The target was a DUF982 domain-containing protein from Mesorhizobium.

Target sequence: MFGQDSSQILYPEDIDRLCAIFDAVCDRYRILPDSEAALDLAADLVRLFQSGMAGETALRIAAEARLTEPYRLAG

Starting nanobody, numbered sequentially along the chain: EVQLVESGGGTVQPGGSLRLSCEVSGTTFRIVSLGWDRQAPGKQRELVATINSRGSTTYADSVKGRFAISRDKDKNTVYLEMNNLKPEDTAVYYCDVLRLESGGTILYHSWGQGTQVTVSS

The predicted pose of the binder on its target:
Amino acid sequence: MFGQDSSQILYPEDIDRLCAIFDAVCDRYRILPDSEAALDLAADLVRLFQSGMAGETALRIAAEARLTEPYRLAG
Amino acid sequence: EVQLVESGGGTVQPGGSLRLSCEVSGTTFRIVSLGWDRQAPGKQRELVATINSRGSTTYADSVKGRFAISRDKDKNTVYLEMNNLKPEDTAVYYCDVLRLESGGTILYHSWGQGTQVTVSS
């Protein structure tokens, strides 16, 4: 249990952290910056953070798992 | 460069309604998330509602069922419809924009100057 409400504000240090993860994942998986995939990844990272996942390693692992998920059926 | 123009704040009685709007203008970025934060005197700033590039919305538990966030893609404007307002909703409300710079992987976060919402009889 998190002991807080279900949302988290994005402070400047959080943005710096999310930006670093975003950049590293785009580089590793060769995601083009202007692609729809890049925008989707950024949106996914923010949603994960705001749902309570604040750890950098956890965020990176969760974001990468979504990229490699073999059963992505929703559009 | 981004510019944020907020409007719609004011004073209402308990049970009343207000509609906040924030017009976002600028070039060379795509909007990842639009939203509203609020801060009441003596309290920490809290996230109220967000809407992302895919139209997915989130709400703080304290406002679910009473507030509705929406956006107008033609004007790049985000709205917060606030219904059944309560004294505890009294706060300064800030437009919150997360953007992705075109051609890069740099995320920028910008806030508006805030608009006062006061709920009192």

Every structure and outcome here came from prediction, and no affinity was measured.

Engineered into the starting design, which served as the first parent, the V32Y mutation loosened predicted binding. In CDR1, V32 had rested against target A42 and A43, and with tyrosine no reliable complex emerged. That helical surface probably left too little room for an aromatic ring, and the mutation was dropped.

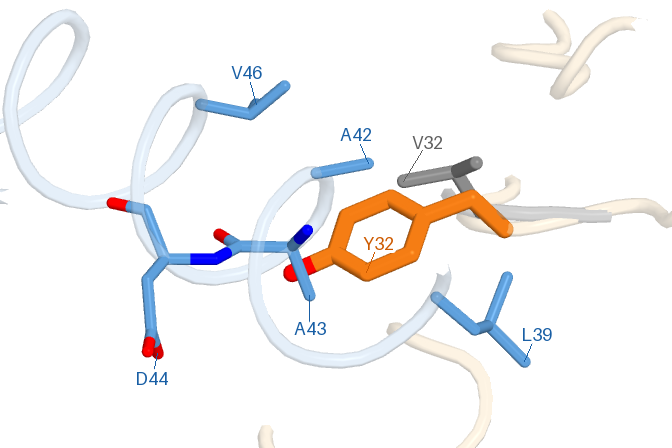
V32Y laid onto the parent's pose near target L39, A42, A43, D44 and V46, with the old side chain gray, the new one orange and target residues blue. Dashes in these pictures mark polar contacts in a single prediction; the text follows the consensus of the predictions, so the two can differ.

When G103A was applied to CDR3, predicted binding went down. The backbone of G103 had hydrogen-bonded to target D34, whereas the alanine variant could not be placed with confidence. Glycine allows backbone angles that other residues resist, which this contact may have required. The parent was retained.

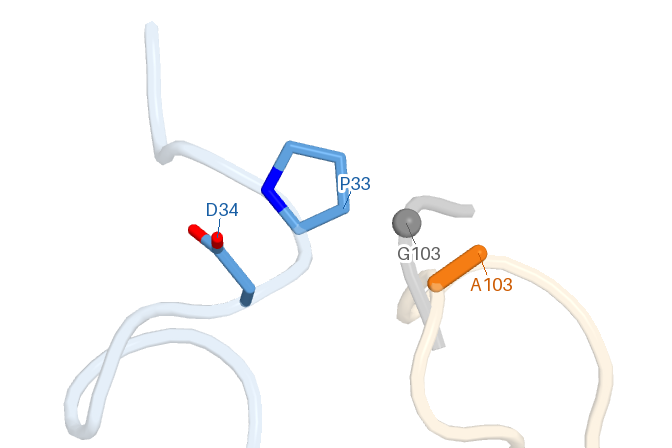
G103A beside target P33 and D34.

With F29G+S56G+H109Q included, the binder was predicted to outbind the parent by far. Position 29 in CDR1 made no steady contact either way, and position 56 in CDR2 still only grazed target R47. In CDR3, H109 had hydrogen-bonded to the backbone of target L10 and packed against L10 and I15, which glutamine merely brushed. Elsewhere, binder R45 gained contact with target I9, and binder N52 met target A43 and hydrogen-bonded to its backbone. The binder may have seated better overall, though no single mutation could be credited. This became the parent.

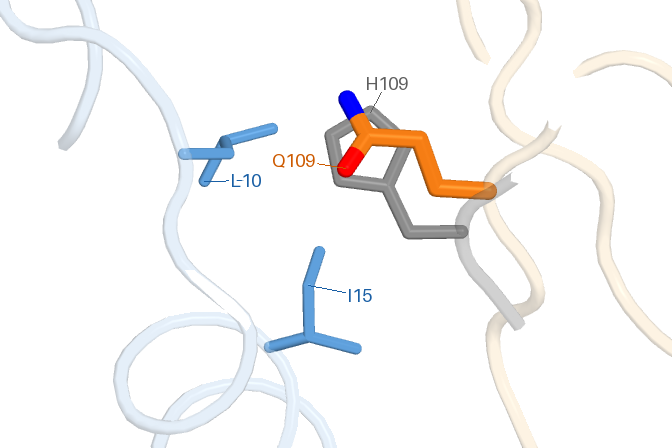
H109Q beside target L10 and I15.

S33N+T57I+L100D gave much weaker predicted binding than the parent, and no dependable pose. Binder S33 had lacked a steady partner, T57 had made a backbone hydrogen bond to target R47, and L100 had lain against target F22. Placing a charge against that aromatic ring was a plausible cost, but was not tested alone. All three were discarded.

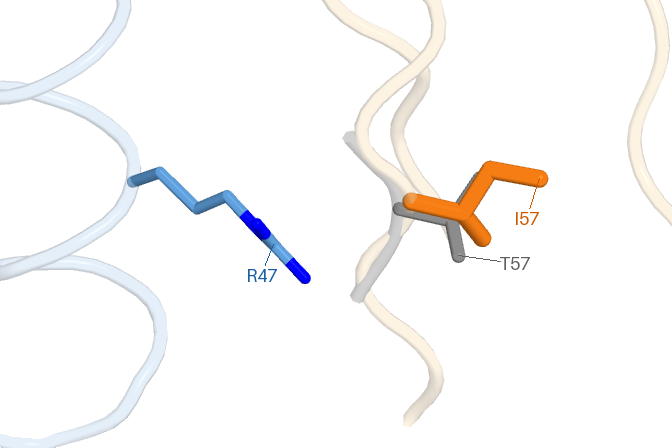
T57I laid onto the parent's pose beside target R47.

G104T left the binder's modelled hold on the target about as it was. Both residues at this CDR3 position only skimmed target P33, although binder R30 lost contact with target L39. Threonine added no evident interaction and was not kept.

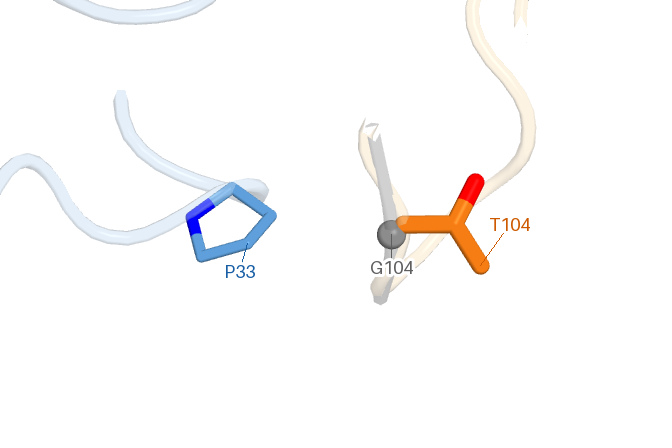
G104T beside target P33.

Introduced into the parent, G103K sharply loosened predicted binding. Lysine might have paired with target D34, but it only grazed P33 and D34, and glycine's backbone hydrogen bond disappeared. Binder N52 also lost its hydrogen bond to target A43, and binder R54 its contact there. A potentially complementary charge apparently could not replace the loop geometry that glycine allowed.

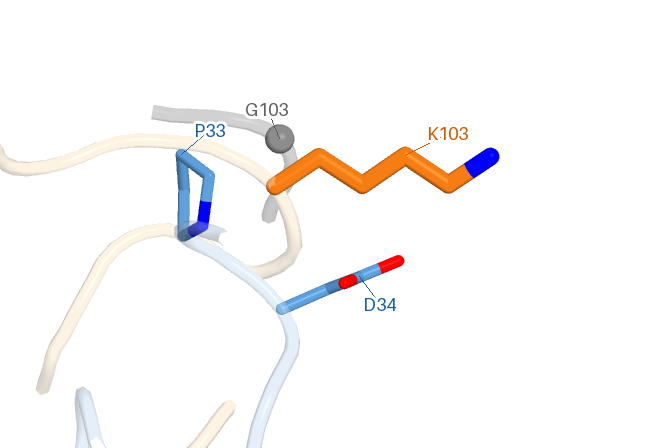
G103K beside target P33 and D34.

When T50S was applied to CDR2, predicted binding went up. Threonine had scarcely reached target Q50, whereas serine hydrogen-bonded to it. Removing the methyl group probably freed the hydroxyl to face the glutamine amide. This variant became the parent.

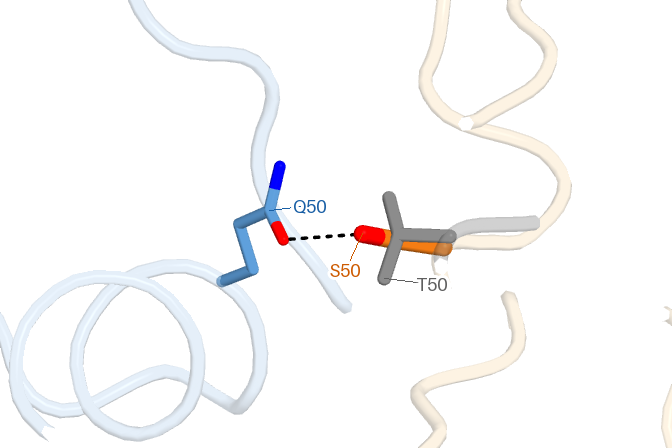
T50S beside target Q50.

Carrying S102R+G103S+G104D, the binder was predicted to fall far short of the parent. This CDR3 stretch had touched target P33 and D34 lightly and supplied the backbone hydrogen bond to D34. None of the new residues made steady contact. Replacing both glycines may have reshaped the turn, though the individual effects were not separated. The parent stayed.

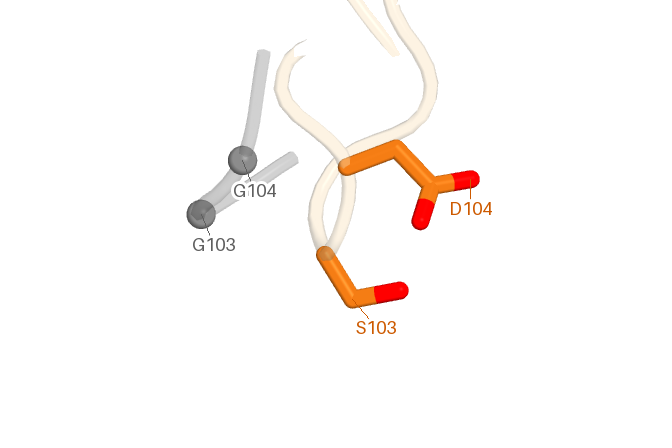
G103S and G104D, with the old binder laid onto the new pose and no target residue close enough to draw.

G104T, tried again on the parent that now carried S50, gave much weaker predicted binding. Glycine's light touch on target P33 gave way to a complex with no trustworthy pose. The contacts did not explain the difference from the earlier trial, but tolerance of threonine had evidently not carried over. It was rejected.

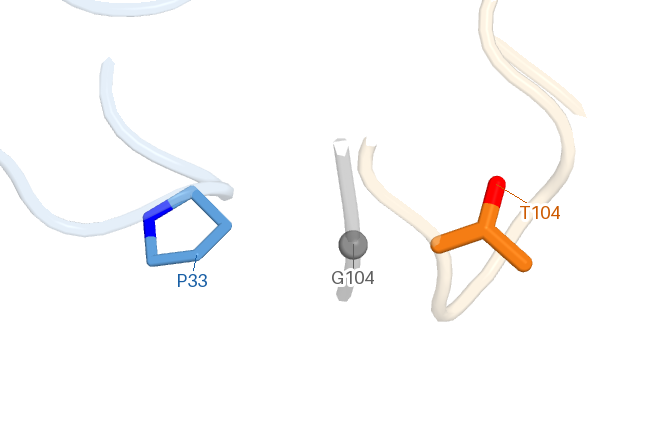
G104T laid onto the parent's pose beside target P33.

Y59L left the modelled hold essentially unchanged. In CDR2, tyrosine had only brushed target S7, and leucine made no steady contact. The ring seemed to contribute little, and the parent was kept.

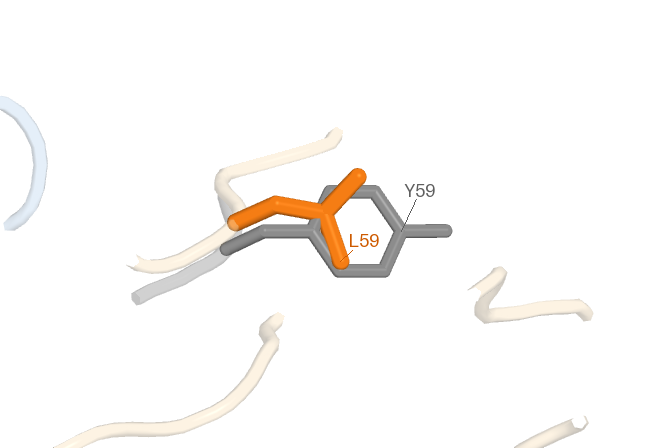
Y59L, with no target residue close enough to draw.

Engineered into the parent, S50Y greatly loosened predicted binding. Serine had hydrogen-bonded to target Q50, while tyrosine yielded no reliable pose. Tyrosine also has a hydroxyl, but carries it on a long, rigid ring that probably crowded this site. Serine stayed.

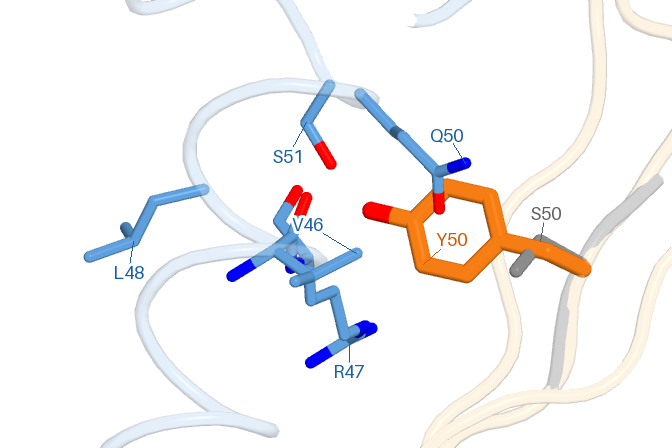
S50Y laid onto the parent's pose near target V46, R47, L48, Q50 and S51.

When G104R was applied, predicted binding fell steeply. Like glycine, arginine only skimmed target P33, but the pose shifted. Framework L47 of the binder lost contact with target I9, and binder T58 lost its hydrogen bond to target S51. A change in the CDR3 turn thus appeared to disturb distant contacts, and it was dropped.

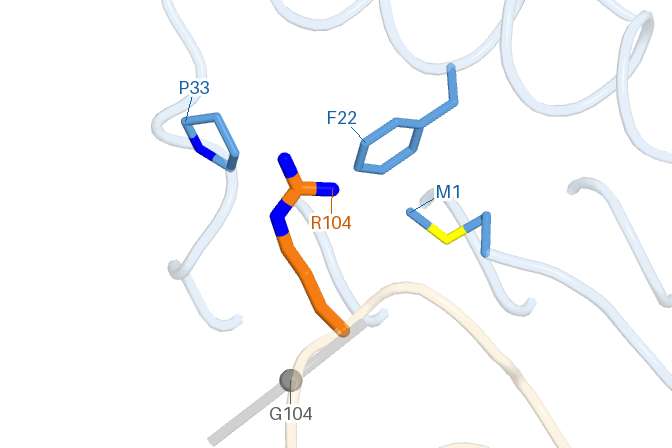
G104R near target M1, F22 and P33, with the old binder laid onto the new pose.

With the reversion Q109H included, the binder was predicted to track the parent closely. Glutamine in this parent lay against target I15, and histidine contacted both L10 and I15. Their equivalence suggested that the earlier large gain owed more to F29G, S56G or both than to H109Q. Glutamine was retained.

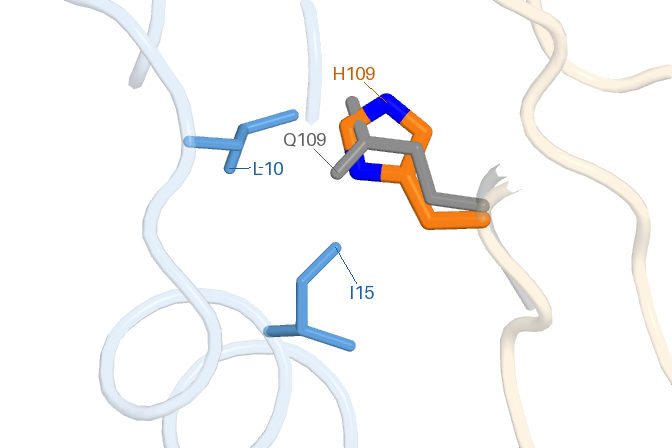
Q109H beside target L10 and I15.

R54I+G56L+T105A gave far weaker predicted binding than the parent. In CDR2, I54 still touched target D40 and A43 but gave up arginine's salt bridges to target D40 and D44, while L56 settled against target R47. In CDR3, A105 kept contact with target F22 but lacked threonine's hydrogen bond to target D23. Binder L47 also lost target I9. The missing polar bonds probably outweighed both the added packing and the removal of a positive charge near target R66. The set was discarded without isolating the cause.

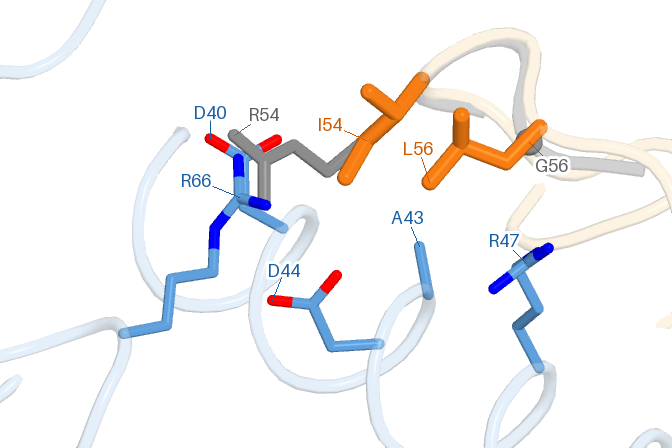
R54I and G56L near target D40, A43, D44, R47 and R66.

T105P left the modelled hold much looser. Proline preserved contact with target F22 and D23, but the hydrogen bond to D23 vanished, as did the contact of binder L47 with target I9. Packing alone seemed insufficient here, although proline may also have strained the loop. Threonine stayed.

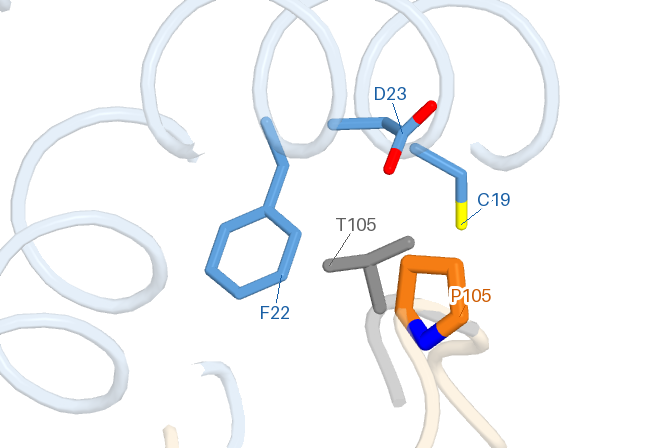
T105P near target C19, F22 and D23.

Introduced into the parent, G103L loosened predicted binding. Leucine made no steady contact in place of the backbone hydrogen bond to target D34, and binder L47 again lost target I9. Small, charged and bulky hydrophobic replacements had now all fared worse, pointing to a need for glycine itself.

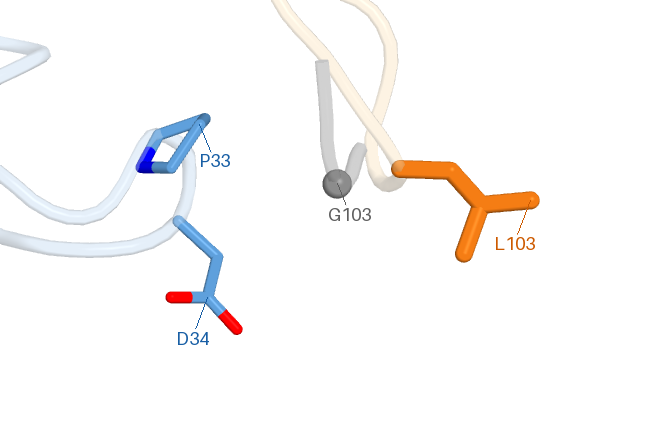
G103L beside target P33 and D34.

When S50R was applied, predicted binding dropped sharply. Arginine still hydrogen-bonded to target Q50, but binder L47 lost contact with that residue, and binder N52 and R54 lost interactions with target A43. As with tyrosine, bulk was the likely problem, and serine was retained.

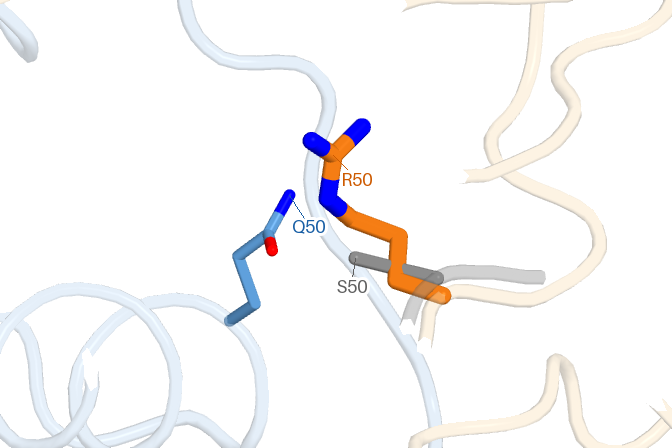
S50R beside target Q50.

With R99E included, the binder was predicted to outbind the parent. Neither residue at this CDR3 position made steady target contact, but binder L107 gained contact with target L18. The charge reversal may have acted indirectly through the loop's shape, although the contacts did not establish a cause. The mutation was kept.

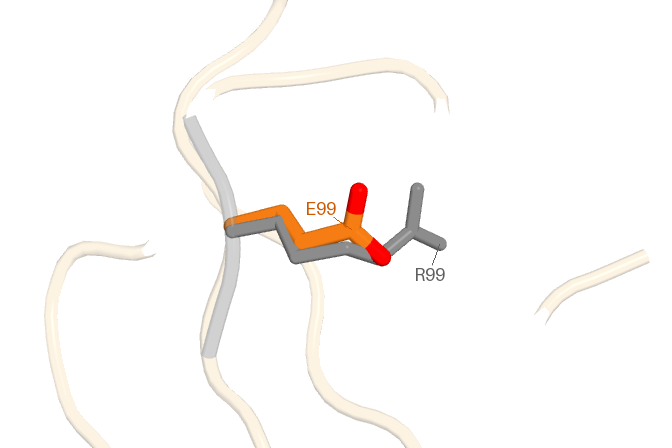
R99E, with no target residue close enough to draw.

The best design carried F29G+T50S+S56G+R99E+H109Q. It had a confidently modelled interface and was predicted to bind far better than the starting nanobody.

Final sequence: EVQLVESGGGTVQPGGSLRLSCEVSGTTGRIVSLGWDRQAPGKQRELVASINSRGGTTYADSVKGRFAISRDKDKNTVYLEMNNLKPEDTAVYYCDVLELESGGTILYQSWGQGTQVTVSS

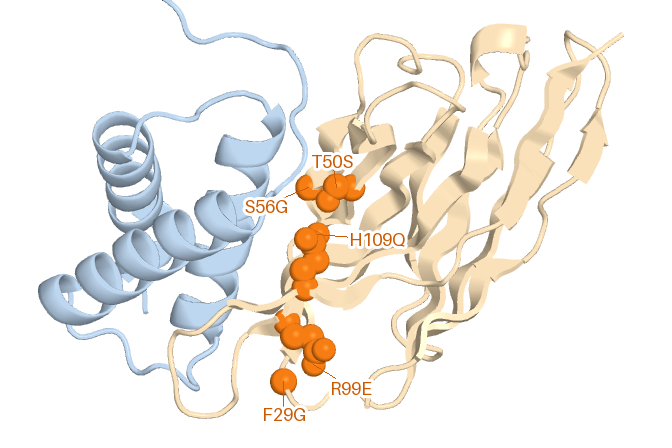
The final complex, with the target pale blue, the binder pale orange and side chains that differ from the start shown as orange spheres.

The predictions favored a binder that covered the target's nonpolar helical surfaces with aliphatic side chains. Binder V32 lay against target A42 and A43, L98 against V46, L100 against F22 and L39, and L107 against L18 and C19, while framework L47 reached target S7 through I9 and Q50. Of these, only position 32 was tested alone, and valine was preferred to tyrosine.

Around that packing, the predictions favored well-placed polar groups: a small hydroxyl at binder position 50 for target Q50, threonine at 105 for target D23 and, on less direct evidence, arginine at 54 for target D40 and D44. Binder R30, N52, T57 and T58 supplied further hydrogen bonds. Glycine was preferred at 103, whose backbone met target D34, and was the safest choice at 104. Glutamate at 99 and the glycines introduced together at 29 and 56 accompanied gains with little direct contact, while 59 and 109 tolerated the alternatives tried. The changes to avoid were bulk at binder positions 32 and 50, side chains in the glycine turn of CDR3, and loss of the partners for the target's aspartates.